Biochemist: What surface does the binder cover on this target, a putative quinol monooxygenase from Bacillaceae?

Structural biologist: It covers an exposed strand, the neighbouring sheet and the helices alongside. Every structure and outcome here comes from prediction rather than experiment.

Biochemist: The target sequence is: MKYGLYGKLVAAEGKRTQLAEIMTNVASFMNEVEGCELYIVNQTDEEPDAICVFEVWKDAEAHQSSLSLETTRNLIAQAKPILEDVQRIHTLETVAGKGIN

The starting nanobody is: EVQLVESGGGVVQPGGSLRLSCAASGSISGLLKAAWYRQAPGKQRELVALIRYSGSIKSADSVKGRFTISRVNAKDTVYLQMNSLRPEDTALYYCYMKDAPFFDPEHYWGQGTLVTVSS

Numbering is sequential along each chain, with no antibody scheme. What does Gly30Arg + Leu32Pro + Ser54Thr do to the nanobody?

Structural biologist: In CDR1, Gly30 grazes target Lys80, and Leu32 rests on target Leu83, Asp85 and Val86. Ser54 in CDR2 hydrogen-bonds to target Glu84. Predicted affinity is lower, and the variant has no reliable placement. Proline may distort the loop, or arginine may repel Lys80, but the effects cannot be separated.

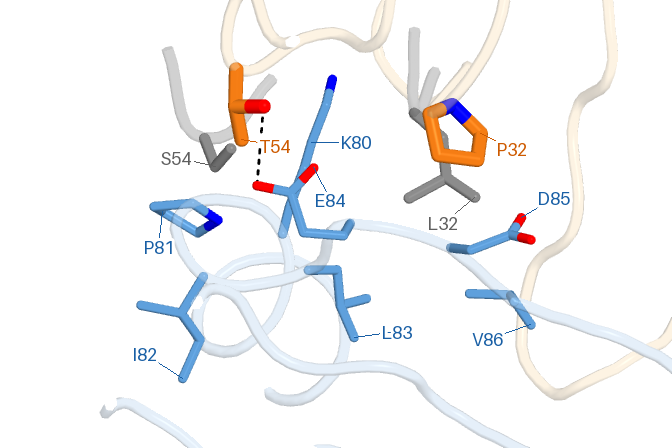
Ser54Thr and Leu32Pro near the target's Lys80 to Val86 stretch, with old side chains gray, new ones orange and target residues blue. Only one of the repeated predictions is pictured each time, with dashes for its possible hydrogen bonds; the text counts only contacts that most of the models share.

Biochemist: What about Ala34Met + Phe103Leu?

Structural biologist: Ala34 in CDR1 has no lasting contact. Phe103 in CDR3 spreads over the target's sheet, including Leu5, Gly7, Lys8, Leu9 and Val53, and its backbone hydrogen-bonds to target Arg88. Predicted affinity is higher, so this becomes the working design. Leu103 keeps that bond and touches Gly7 and Lys8, while Met34 stays off the target. Binder Phe102 gains target Leu75, although binder Ser29 and Ser54 lose hydrogen bonds and Leu32 loses target Val86. Perhaps leucine lets Phe102 settle better, but Met34 could also contribute.

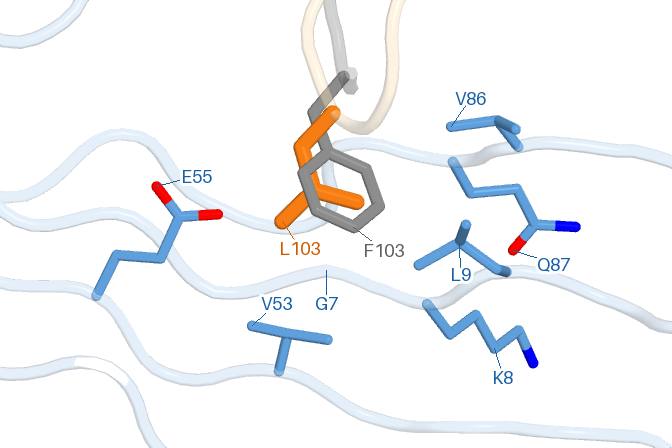
Phe103Leu beside target Gly7, Lys8, Leu9 and Val53.

Biochemist: And Pro105Ile?

Structural biologist: This CDR3 proline only brushes target Val86 and Arg88. The variant has higher predicted affinity and is carried forward. Ile105 sits against both residues and binder Leu32 regains Val86, though Leu103 loses target Lys8. The branched side chain probably covers the strand's nonpolar surface more fully.

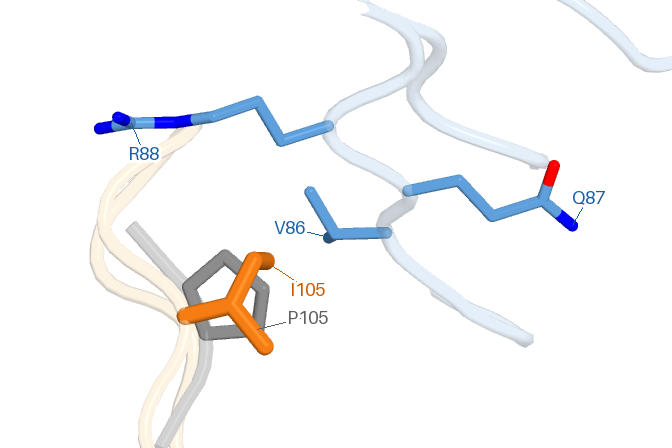
Pro105Ile with target Val86, Gln87 and Arg88.

Biochemist: How does Ala100Ser fare?

Structural biologist: Ala100 in CDR3 lies against target Val86. With serine, predicted affinity is lower, so alanine stays. The Val86 contact persists, leaving no clear structural explanation.

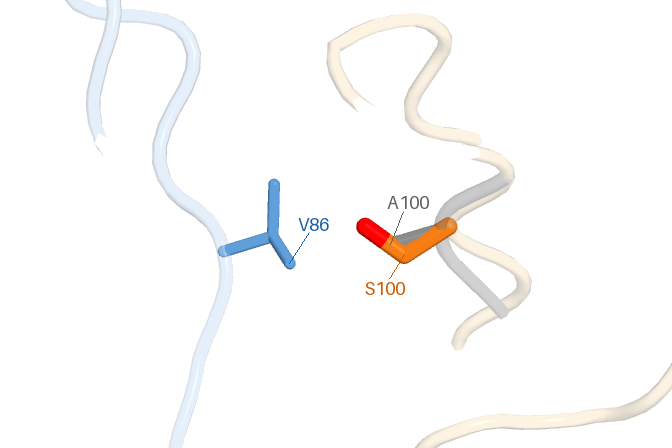
Ala100Ser next to target Val86.

Biochemist: What happens with Tyr53Arg + Lys98Leu?

Structural biologist: Binder Tyr53 in CDR2 leans on target Lys80 and Pro81. Lys98, at the base of CDR3, forms a salt bridge with target Asp85 and a hydrogen bond to the Val86 backbone. Predicted affinity is far lower, and no dependable pose emerges. Leucine can make neither polar interaction, and arginine would bring positive charge near Lys80, so either could be responsible.

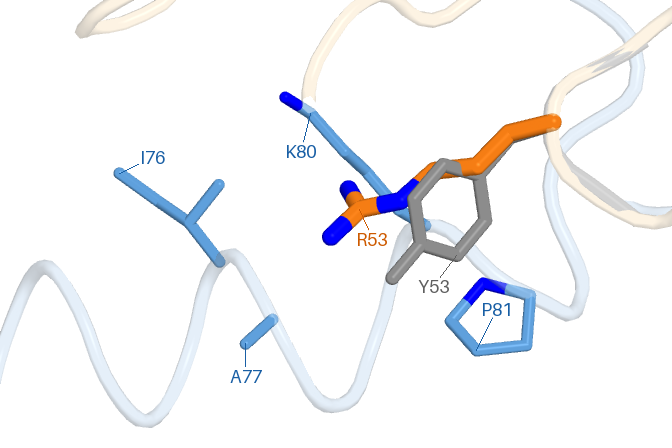
Tyr53Arg, overlaid on the earlier design's pose, near target Ile76, Lys80 and Pro81.

Biochemist: Then Arg52Ile + Ile57Thr + Pro101Ile?

Structural biologist: In CDR2, Arg52 forms a salt bridge with target Glu84, and Ile57 has no stable contact. Pro101 in CDR3 touches target Ile76. Together the replacements give higher predicted affinity, and all three enter the working design. Ile52 still lies against Glu84 without the bridge, Thr57 remains clear of the target, and Ile101 reaches target Leu67 and Arg73. Added hydrophobic contact with the helices may help, but no single replacement can take the credit.

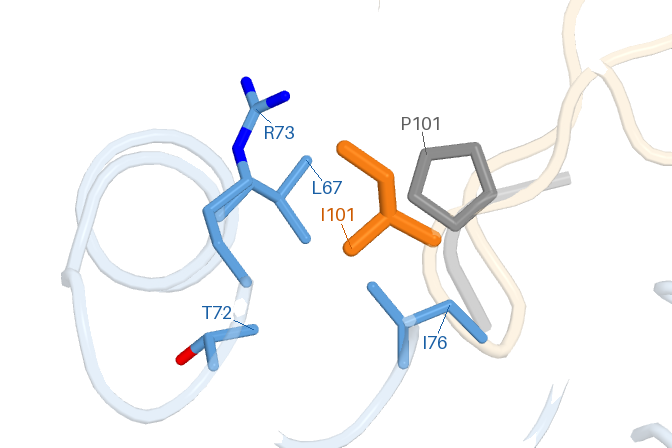
Pro101Ile among target Leu67, Thr72, Arg73 and Ile76.

Biochemist: What does Tyr53Ser do?

Structural biologist: It removes the ring covering target Lys80 and Pro81. Predicted affinity comes out lower, and tyrosine is retained. Ser53 touches Lys80 and hydrogen-bonds to its backbone but loses Pro81, while binder Ile101 loses target Arg73. One hydrogen bond apparently cannot replace a broad ring against proline.

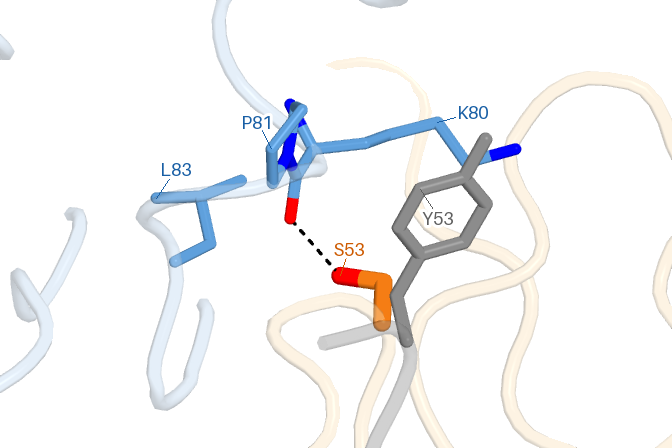
Tyr53Ser beside target Lys80, Pro81 and Leu83.

Biochemist: And Tyr53Phe + Ala100Asp + Asp104Ser?

Structural biologist: Tyr53 covers target Lys80 and Pro81, Ala100 meets target Val86, and Asp104 in CDR3 touches target Leu67. This combination has much lower predicted affinity. Phe53 and Asp100 keep the old contacts, but Ser104 merely skims the target. Binder Leu32 loses Val86, and Ile101 loses target Arg73. Burying a charge against valine is a plausible cost, though it is not isolated here.

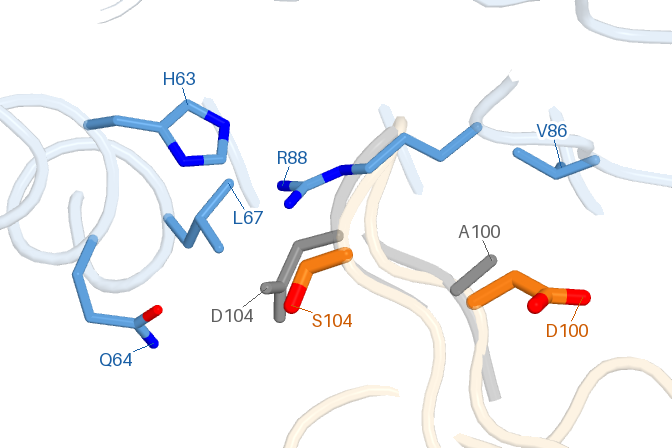
Ala100Asp and Asp104Ser with target Gln64, Leu67, Val86 and Arg88.

Biochemist: How about Leu31Phe?

Structural biologist: Leu31 in CDR1 only just reaches target Lys80. Predicted affinity is higher, and Phe31 joins the working design. It has no consistent target contact, so the interface does not explain the gain. It might support the loop's shape.

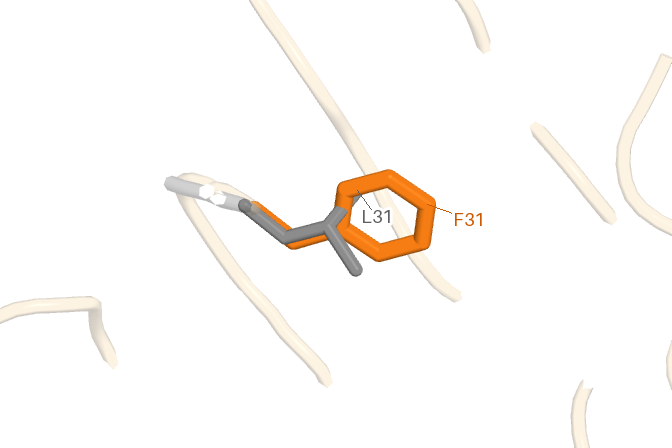
Leu31Phe, with no target residue near enough to be drawn.

Biochemist: What does Ala100Ser do in this background?

Structural biologist: Alanine still rests on target Val86. This time predicted affinity is about the same, and the working design stands. Serine keeps the contact, so its earlier cost seems to depend on the surrounding sequence.

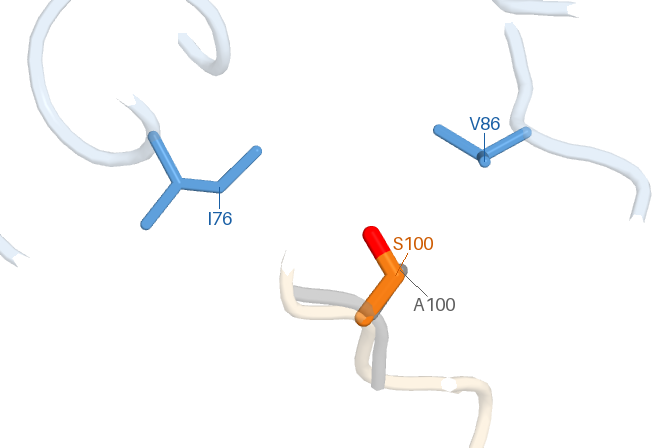
Ala100Ser near target Ile76 and Val86.

Biochemist: And Ala100Ser + Glu106Thr?

Structural biologist: Ala100 touches target Val86, while Glu106 in CDR3 has no regular partner on the target. Predicted affinity is essentially unchanged, and neither replacement is kept. Ser100 holds Val86 and Thr106 stays out of contact, suggesting that position 106 contributes little.

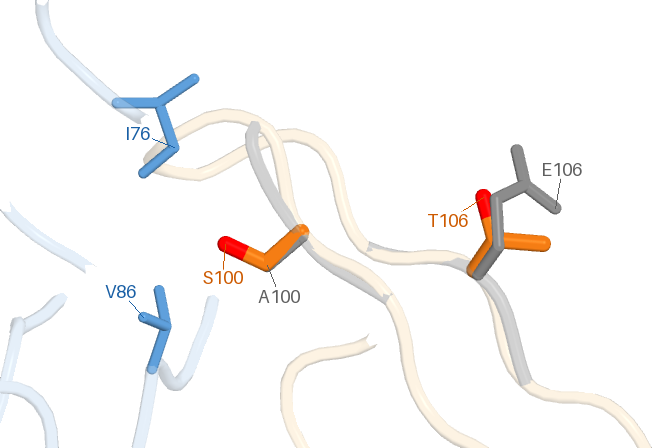
Ala100Ser and Glu106Thr with target Ile76 and Val86.

Biochemist: What about Lys33Leu?

Structural biologist: Lys33 in CDR1 forms a salt bridge with target Asp85. The variant is about level in predicted affinity, so lysine remains. Leu33 only grazes target Glu84 and Asp85. The bridge appears dispensable, perhaps because binder Lys98 also pairs with Asp85.

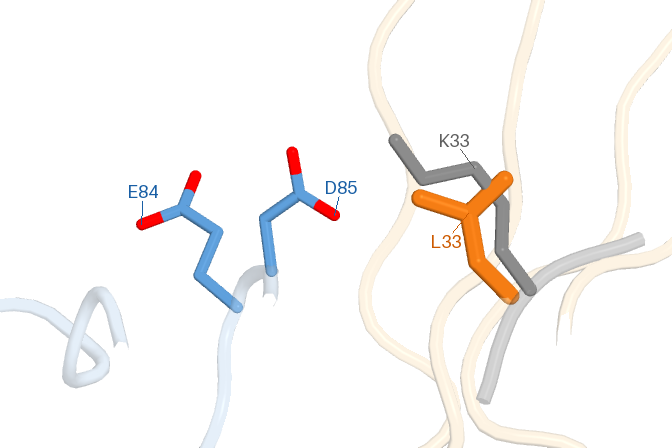
Lys33Leu beside target Glu84 and Asp85.

Biochemist: How does Ala100Val + Phe102Leu + Leu103Trp turn out?

Structural biologist: Ala100 meets target Val86. Phe102 fills a pocket of target Leu9, Met23, Val26, Thr72, Leu75 and Ile76, while Leu103 touches target Gly7 and bonds to Arg88 through its backbone. Predicted affinity is far lower. Val100 keeps Val86, and Trp103 spreads across the sheet, adding a hydrogen bond to target Glu55. Leu102, however, reaches only target Leu67 and Ile76. Vacating the deep pocket may outweigh the new contacts, though crowding by valine or tryptophan is also possible.

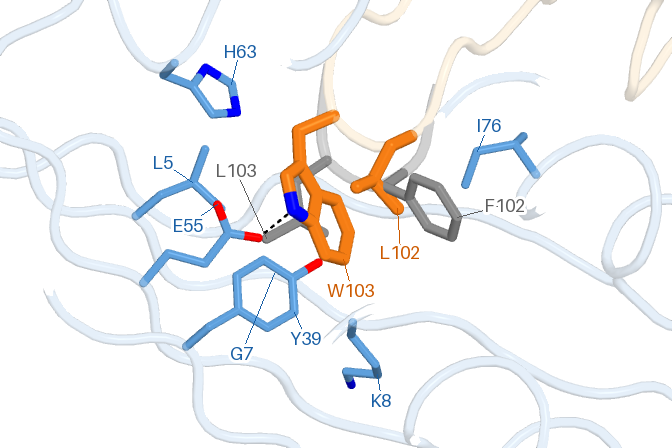
Leu103Trp and Phe102Leu among target Leu5, Gly7, Glu55, His63 and Ile76.

Biochemist: And Lys98Arg + Phe102Ser + Leu103Phe?

Structural biologist: Lys98 engages target Asp85 and Val86, Phe102 occupies the pocket, and Leu103 meets target Gly7 and Arg88. Again, predicted affinity is much lower. Arg98 preserves both polar interactions, Phe103 covers the sheet, and binder Asp104 gains a salt bridge with Arg88. But Ser102 makes only glancing contacts, and Ile105 loses Val86 and Arg88. The emptied pocket is the likeliest cause, since both variants lacking Phe102 suffer, although both also enlarge residue 103.

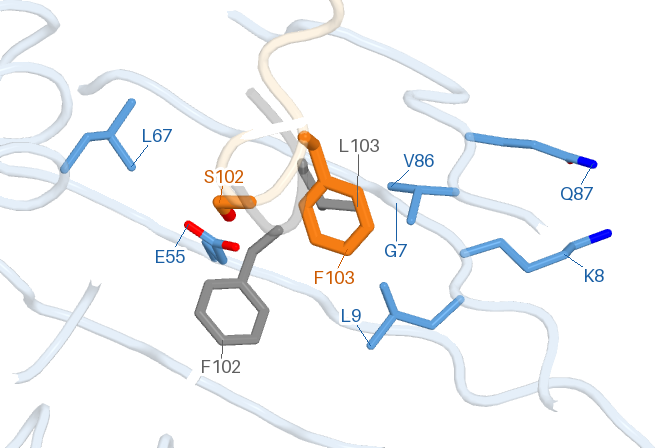
Leu103Phe and Phe102Ser near target Gly7, Leu9, Glu55, Leu67 and Val86.

Biochemist: What does Tyr53Arg do alone?

Structural biologist: Tyrosine still lies across target Lys80 and Pro81. Arginine leaves predicted affinity far lower. It touches Lys80 but loses Pro81, and binder Ile105 loses target Gln87 and Arg88. As with serine, losing the ring probably hurts, and like charges may add to the cost.

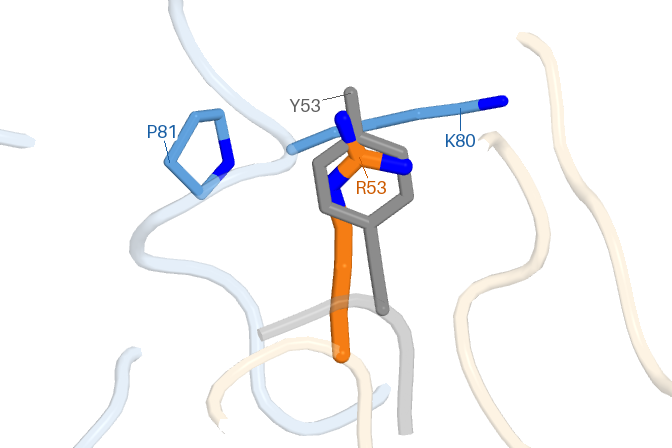
Tyr53Arg with target Lys80 and Pro81.

Biochemist: And Gly30Glu + Ile101Tyr?

Structural biologist: Gly30 now hydrogen-bonds through its backbone to target Lys80, and Ile101 rests on target Leu67 and Ile76. Predicted affinity is lower, so neither replacement is adopted. Glu30 keeps the bond without gaining a salt bridge, and Tyr101 loses Leu67. The ring may fit the helices less well, or the loop may prefer glycine at 30.

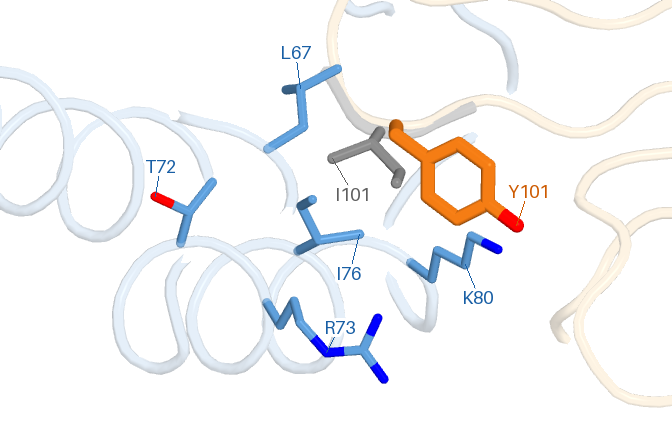
Ile101Tyr near target Leu67, Arg73 and Ile76.

Biochemist: Which design is best overall?

Structural biologist: It is the working design, carrying Leu31Phe + Ala34Met + Arg52Ile + Ile57Thr + Pro101Ile + Phe103Leu + Pro105Ile. Its predicted affinity is far higher than the starting nanobody's, and its interface is modelled with confidence.

Its sequence is: EVQLVESGGGVVQPGGSLRLSCAASGSISGFLKMAWYRQAPGKQRELVALIIYSGSTKSADSVKGRFTISRVNAKDTVYLQMNSLRPEDTALYYCYMKDAIFLDIEHYWGQGTLVTVSS

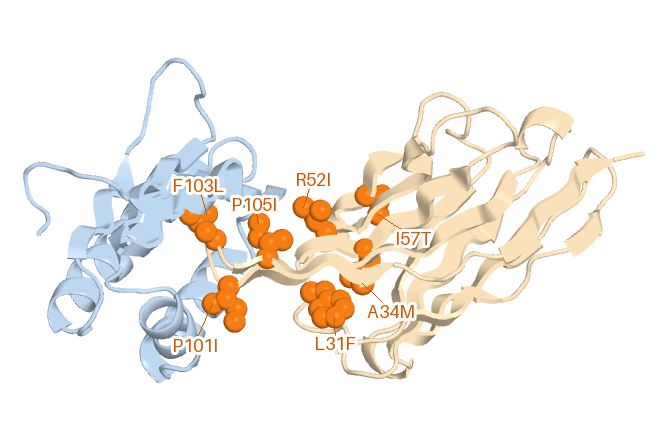
The whole final complex, with the target pale blue, the binder pale orange and side chains that differ from the start as orange spheres.

Biochemist: So what does this target want from a binder?

Structural biologist: The predictions favor a largely hydrophobic CDR3, with Phe102 deep in the pocket by target Met23, Val26 and Leu75. Around it they favor Ile101 against the helices, a small uncharged residue at 100, leucine at 103 with its backbone bonded to target Arg88, and Ile105 along the strand. Beyond that loop, binder Tyr53 should cover target Lys80 and Pro81, and Leu32 should lie over target Leu83 to Val86.

Charged partners complete the modelled interface: binder Lys98 with target Asp85, Lys58 with Glu84, and Asp99 with Lys80. The salt bridges from binder positions 33 and 52 appear expendable.

The predictions argue against serine or arginine at 53. Less directly, because those replacements come in combinations, they argue against shrinking 102, enlarging 103 or placing a charge at 100.